# Edits to a minibinder against a YgiT-type zinc finger protein

The target is a YgiT-type zinc finger protein: MQRKRKNMMDTCIWCKNSKLRDGETDIEVNIAGEVVIFPGIKCKICPECGEKYYDADSEQQKHIDEITHRLHTHYKSLHLRRKLSRSGDSLLLRIPRDVEREYGLNENIEVEISAYDKKKIIIEVV

The starting minibinder: DYDFEVHLFEVVDGEPTEVGSKRIRIPEEDLYSPHTVTIDVGGEEVEITIKLPPQFTKKSRITLPQPVKPLGDSAKEYVVYIRRI

In silico complex, binder last:
């Protein structure tokens, strides 16, 4: 047992006696199939095992968390599942409110509809 | 889904000692929410809330120390180390 005080970010907890060194890395994050890169992120690195340590309470981490949350929310709003509904002899696709807001859609907007490989219907704002 | 090891350390006089661990599985859609984990520490259950930041989506050799306060008994000082498997 060492008699001196240890800082939680001073020593690698997996290698026990390896002193962490200051480092910087690019972080790749996969959010619903989209790759986002945060460049130049400060961390501490164990030179023996390569483990990277990030301070959960840092302003850097709060910023990463905020951006990631916004992107995740955006991608969730774009990957929606809806049943078609019927009104008389017509089939209807109800545009989700999140998509309506994201694209600024309203009843005055004209769209072009095209089909691809019998599985995709593409709706483009003209 | 993502698998994590959650390692609970009790800190006495600045010295962390591991007192328990648990493996959890989290769906990707739940990564950005706080998670409650119950860890057995010497026959007692310690309940903590953790965060799983986005660094875990692409890399498995990342540790993020988190000071935590357990629900119920807050007299002891704890830190959590989380590692993706």
């Amino acid at each position: 047992m060492q008699r001196k005080r240890k800082n939680m970010m001073d020593t690698c907890i997996w290698c026990k006696n390896s002193k962490l060194r200051d480092g910087e890395t690019d972080i790749e994050v996969n959010i619903a199939g989209e790759v986002v890169i945060f460049p130049g992120i400060k961390c501490k690195i164990c030179p023996e095992c390569g483990e990277k340590y990030y301070d959960a309470d840092s302003e850097q981490q709060k910023h990463i968390d905020e951006i990631t949350h916004r992107l995740h929310t955006h991608y969730k709003s774009l990957h929606l599942r809806r049943k078609l509904s019927r009104s008389g002899d017509s089939l209807l696709l109800r545009i989700p409110r999140d998509v309506e807001r994201e694209y600024g859609l309203n009843e005055n907007i004209e769209v072009e509809i095209s089909a691809y490989d019998k599985k995709k219907i593409i709706i483009e704002v003209v | 889904d993502y698998d994590f090891e959650v390692h609970l350390f009790e800190v006495v006089d600045g010295e962390p000692t591991e007192v328990g661990s648990k493996r959890i599985r989290i769906p990707e859609e739940d990564l950005y929410s706080p998670h409650t984990v119950t860890i057995d520490v010497g026959g007692e259950e310690v309940e903590i809330t953790i965060k799983l930041p986005p660094q875990f989506t692409k890399k498995s050799r990342i540790t993020l120390p988190q000071p935590v306060k357990p629900l119920g008994d807050s007299a002891k000082e704890y830190v959590v180390y989380i590692r993706r498997i």

All structures and binding outcomes here are computational estimates, and none has been measured.

Round 1. The binder edit L64E is predicted to weaken binding. L64 sits in the binder's fifth strand and rests against target Y54 and A56, whereas the glutamate version yields no reliable bound structure. A charged group is probably costly on this largely nonpolar patch. The starting design remains the current lead.

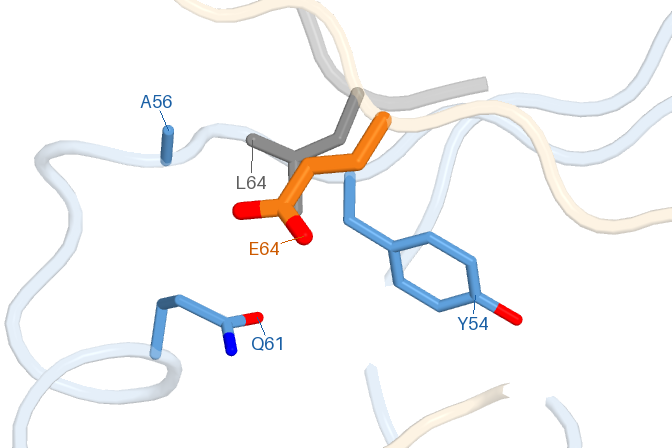
L64E near target Y54, A56 and Q61, with the old side chain in gray, the new one in orange and target residues in blue. Throughout, dashed lines are the polar contacts of just the one model drawn; the text follows the consensus of the predictions, so the two can differ.

Round 2. Y32M leaves predicted binding about the same. The tyrosine, in a binder loop, lies against T68 and H72 of a target helix, and methionine reaches only T68. The ring's contact with H72 therefore seems dispensable. The current lead keeps Y32.

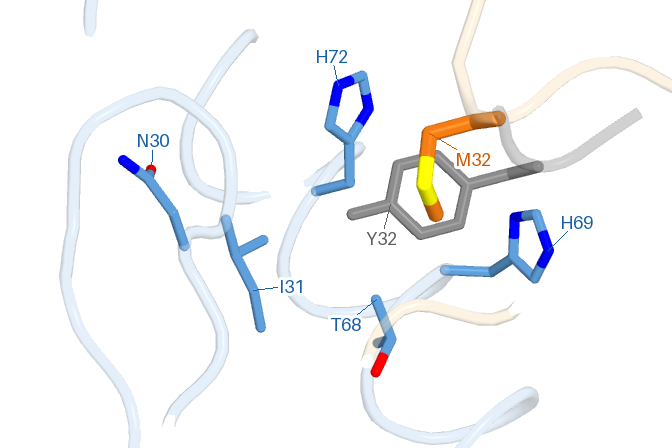
Y32M with target N30, I31, T68, H69 and H72.

Round 3. With P16E, the design is more likely to bind, by the model. The proline, in the binder's second strand, has no lasting contact with the target, and glutamate only grazes target R5, N7 and M8. A negative charge may suit the basic N-terminus, but such faint contacts do not establish a cause. This variant becomes the current lead.

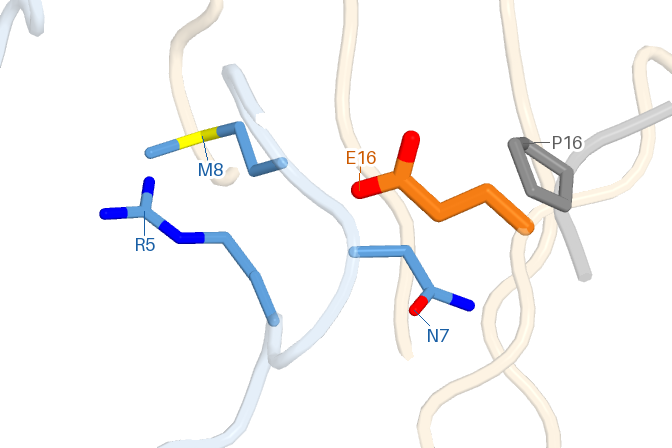
P16E with target R5, N7 and M8.

Round 4. R83F is predicted to weaken binding greatly. In the binder's sixth strand, arginine lies against target W14, and phenylalanine touches both W14 and I13. Binder R61 also meets W14, but H7 loses it. Binder K58 loses its salt bridge to target E28, and R61 its hydrogen bond to the target C49 backbone. The rigid ring appears to unsettle more than it adds, and R83 stays.

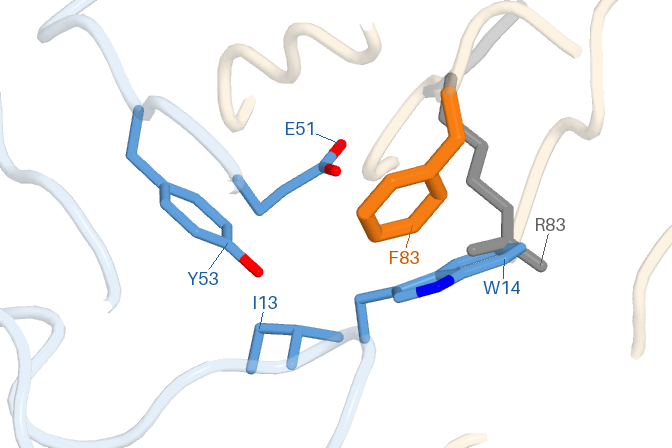
R83F with target I13, W14, E51 and Y53.

Round 5. T63Q makes the design less likely to bind, by the model. This fifth-strand threonine hydrogen-bonds to target W14 and E51, nestles against E51 and Y53, and pairs its backbone with K52 and Y54. Glutamine merely brushes Y54. The binder shifts, and its T57, K58 and R61 lose polar links to target N30, E28 and C49. Threonine's short, strand-favoring side chain probably holds a fit that the longer amide cannot, and it is retained.

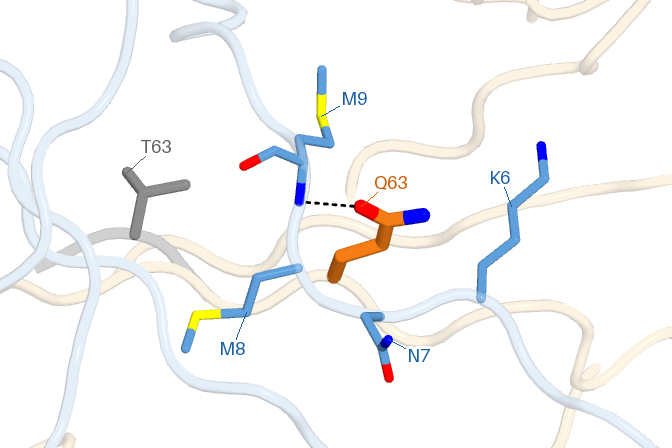
T63Q, with the old binder laid onto the new pose and target K6, N7, M8 and M9 drawn.

Round 6. Predicted binding weakens with R83Q. Glutamine still lies against target W14, though binder P65 loses contact with target Y53. Both glutamine and phenylalanine remove a positive charge near target E51, which may matter, although the salt bridge between R83 and E51 in the starting design is not a steady feature of the current lead. The edit is dropped.

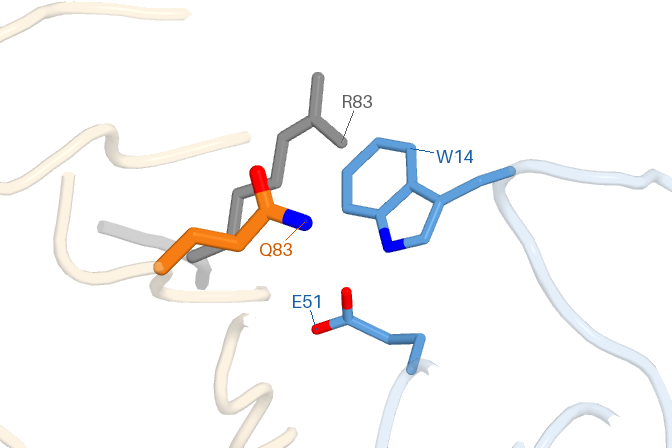
R83Q with target W14 and E51.

Round 7. P65R is predicted to strengthen binding greatly. The fifth-strand proline touches target M8, M9 and Y53 and has a backbone hydrogen bond with A56. Arginine keeps M9 and the A56 bond, adds backbone pairing with Y54, and forms a salt bridge with target D55. Proline has no backbone NH to donate, so the gain plausibly combines fuller strand pairing with charge complementarity. The current lead now carries P16E+P65R.

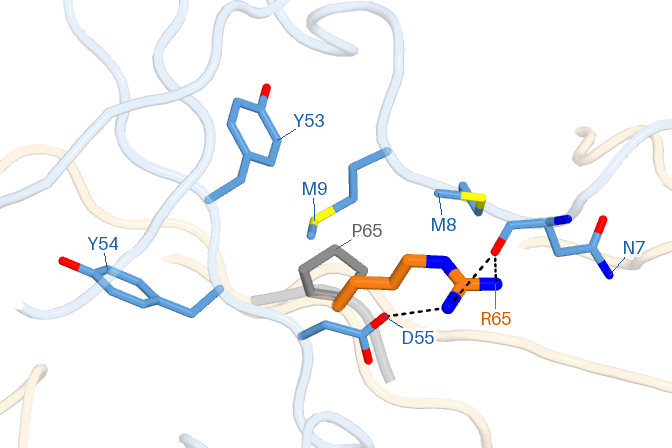
P65R with target N7, M8, M9, Y53, Y54 and D55.

Round 8. After E15N, the design is about as likely to bind as before, by the model. In the binder's second strand, glutamate skims target R5, and asparagine skims R5 and K6. Binder R61 loses a salt bridge to target E51 with no evident net cost. The charge at this peripheral position seems to matter little, and E15 stays.

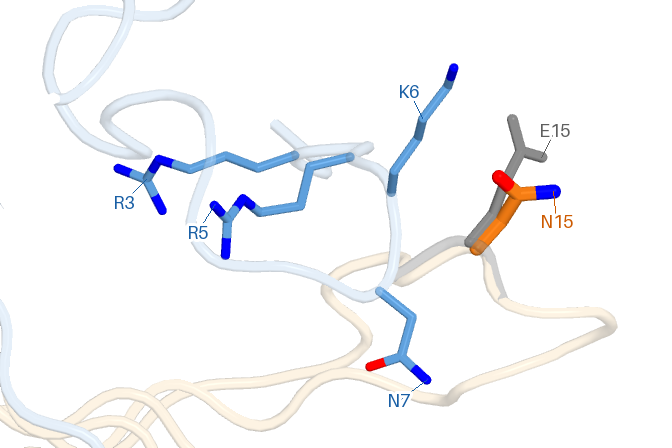
E15N with target R3, R5, K6 and N7.

Round 9. R83K has little effect on predicted binding. Lysine lies against target W14 just as arginine does. Since phenylalanine and glutamine also touch W14 yet fare worse in earlier rounds, that contact alone is not enough, and the site probably prefers a long, positively charged side chain. The current lead is unchanged.

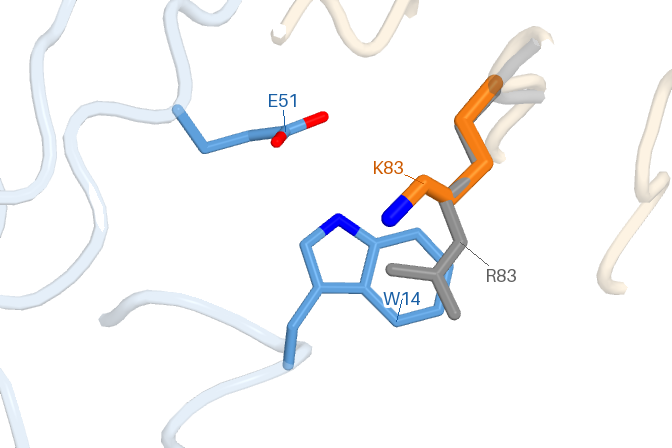
R83K with target W14 and E51.

Round 10. The model finds the design less likely to bind with P54R. This binder loop proline fits against target V29, I64 and T68, and arginine exchanges that packing for a salt bridge with target D65. Binder T57 and L64 gain contacts, but Y32 and T57 lose hydrogen bonds to the target N30 backbone, and Q55 leaves target Y54. An ion pair seems a poor substitute for compact nonpolar packing here, so P54 remains.

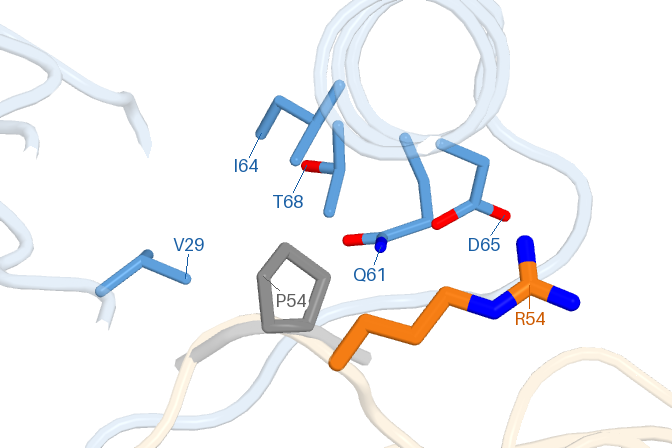
P54R with target V29, Q61, I64, D65 and T68.

Round 11. E77D neither strengthens nor weakens predicted binding appreciably. Neither acid at this sixth-strand position stays in contact with the target, so shortening the side chain while keeping its charge presumably goes unnoticed at the interface. The edit is not carried forward.

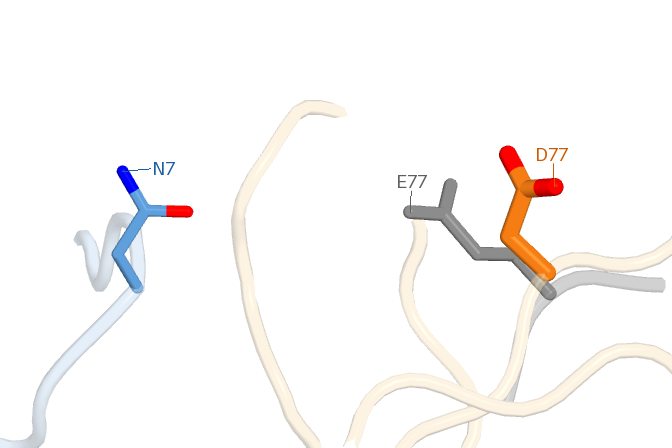
E77D with target N7.

Round 12. P53A is predicted to strengthen binding. In this binder loop, proline and alanine alike only graze target Q61 and D65. The one new feature, binder R65 lying near the similarly charged target R5, is no obvious benefit, so the contacts leave the gain unexplained. Alanine may let the loop seat P54 and Q55 more comfortably. The current lead becomes P16E+P53A+P65R.

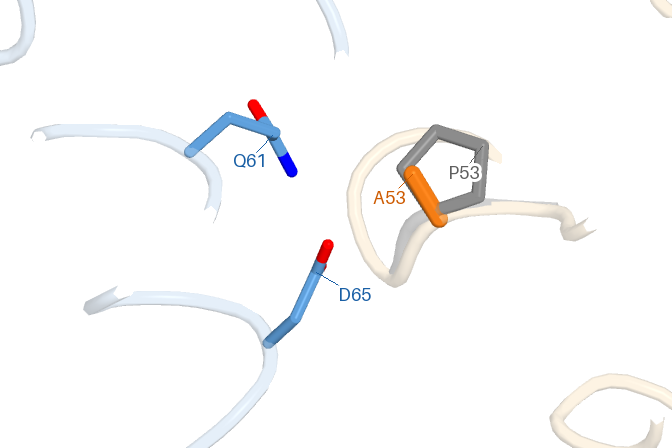
P53A with target Q61 and D65.

Round 13. Q55W leaves the design far less likely to bind, by the model. The loop glutamine packs against target I27 and Y54 and hydrogen-bonds to Q61. Tryptophan touches Y54 and Q61 but gives up I27 and the hydrogen bond. Although binder T57, R65 and Y81 gain packing, Y32 loses target T68, P54 loses I64, and T57 loses its bond to the N30 backbone. The bulky ring probably displaces the loop, and Q55 is kept.

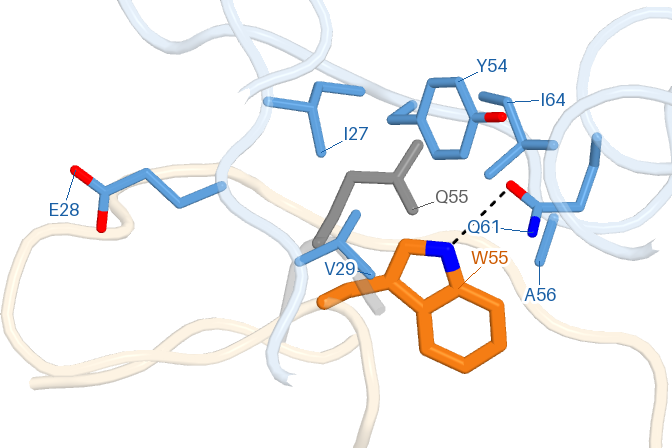
Q55W with target I27, E28, V29, Y54, A56, Q61 and I64.

Round 14. E16P, which restores the original proline, leaves predicted binding roughly level. The faint contact with target R5 disappears, and binder R65 no longer sits close to that residue. The benefit seen in round 3 may depend on the rest of the sequence, or may be less robust than it first appears. The current lead retains E16.

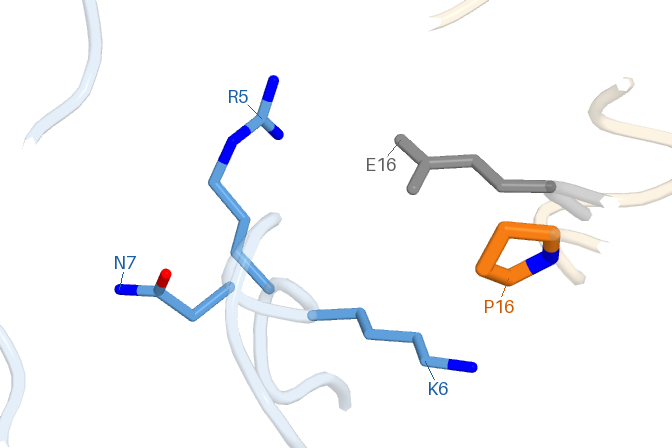
E16P with target R5, K6 and N7.

Round 15. Predicted binding hardly changes with E15D. In the current lead, E15 has no persistent target contact, while aspartate forms a salt bridge with target K6. An ion pair at the edge of the interface, probably exposed to water, may be worth little, which agrees with the tolerance for asparagine here. The edit is set aside.

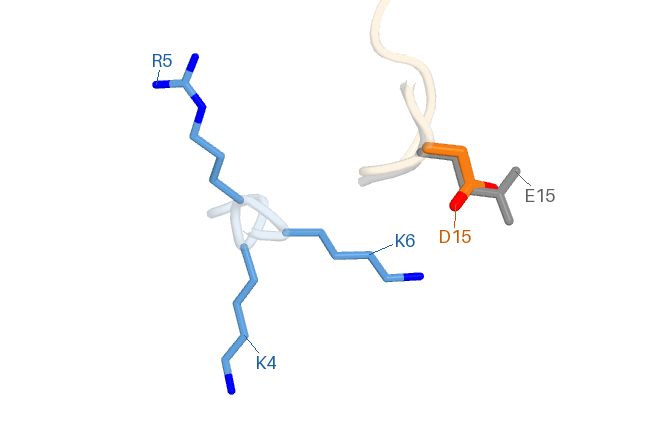
E15D with target K4, R5 and K6.

Round 16. With E16H, the model rates the design about as likely to bind as the current lead. Histidine trades glutamate's light touch on target R5 for packing against M8 and M9, and binder R65 is again clear of R5. Glutamate, proline and histidine all perform similarly in this background, suggesting that position 16 contributes little. E16 stays.

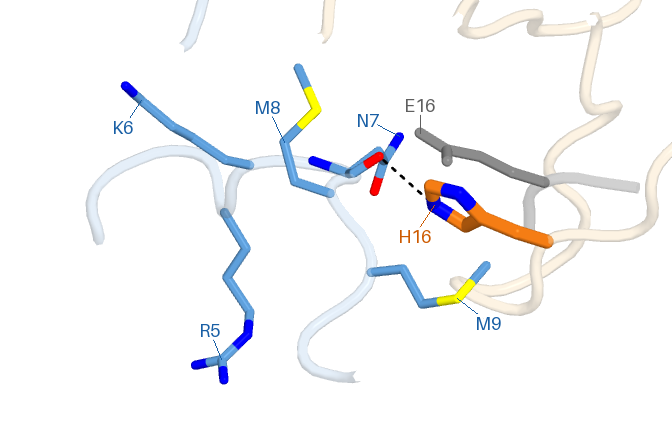
E16H with target R5, K6, N7, M8 and M9.

The best design overall carries P16E+P53A+P65R. It has a confidently modelled interface and is predicted to bind far more strongly than the starting design.

Its sequence: DYDFEVHLFEVVDGEETEVGSKRIRIPEEDLYSPHTVTIDVGGEEVEITIKLAPQFTKKSRITLRQPVKPLGDSAKEYVVYIRRI

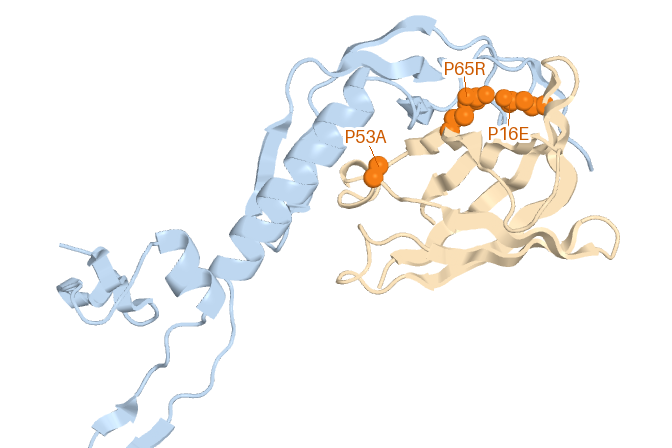
The whole final complex, with the target in pale blue, the binder in pale orange and side chains that differ from the start as orange spheres.

The predictions favor a binder whose residues 61 to 65 run alongside the target's strand, pairing backbones with K52, Y54 and A56. Along this stretch they favor a small hydroxyl-bearing threonine at 63 for target W14 and E51, a nonpolar leucine at 64 for Y54 and A56, and arginine at 65, which offers both a backbone NH and a positive charge for D55.

In the preceding binder loop, the preferred residues are alanine at 53, a compact proline at 54 against target V29, I64 and T68, and a slender, polar glutamine at 55 for Q61. Beside target W14, binder position 83 does best with arginine or lysine. Binder positions 15, 16, 32 and 77 tolerate the alternatives tried, apart from the early advantage of glutamate over proline at 16.

The model disfavors charge at the packing positions 54 and 64, a longer side chain at 63, a bulky ring at 55 and neutral replacements at 83. An added salt bridge or aromatic contact brings no predicted advantage when it lies at the fringe or comes at the expense of the surrounding fit.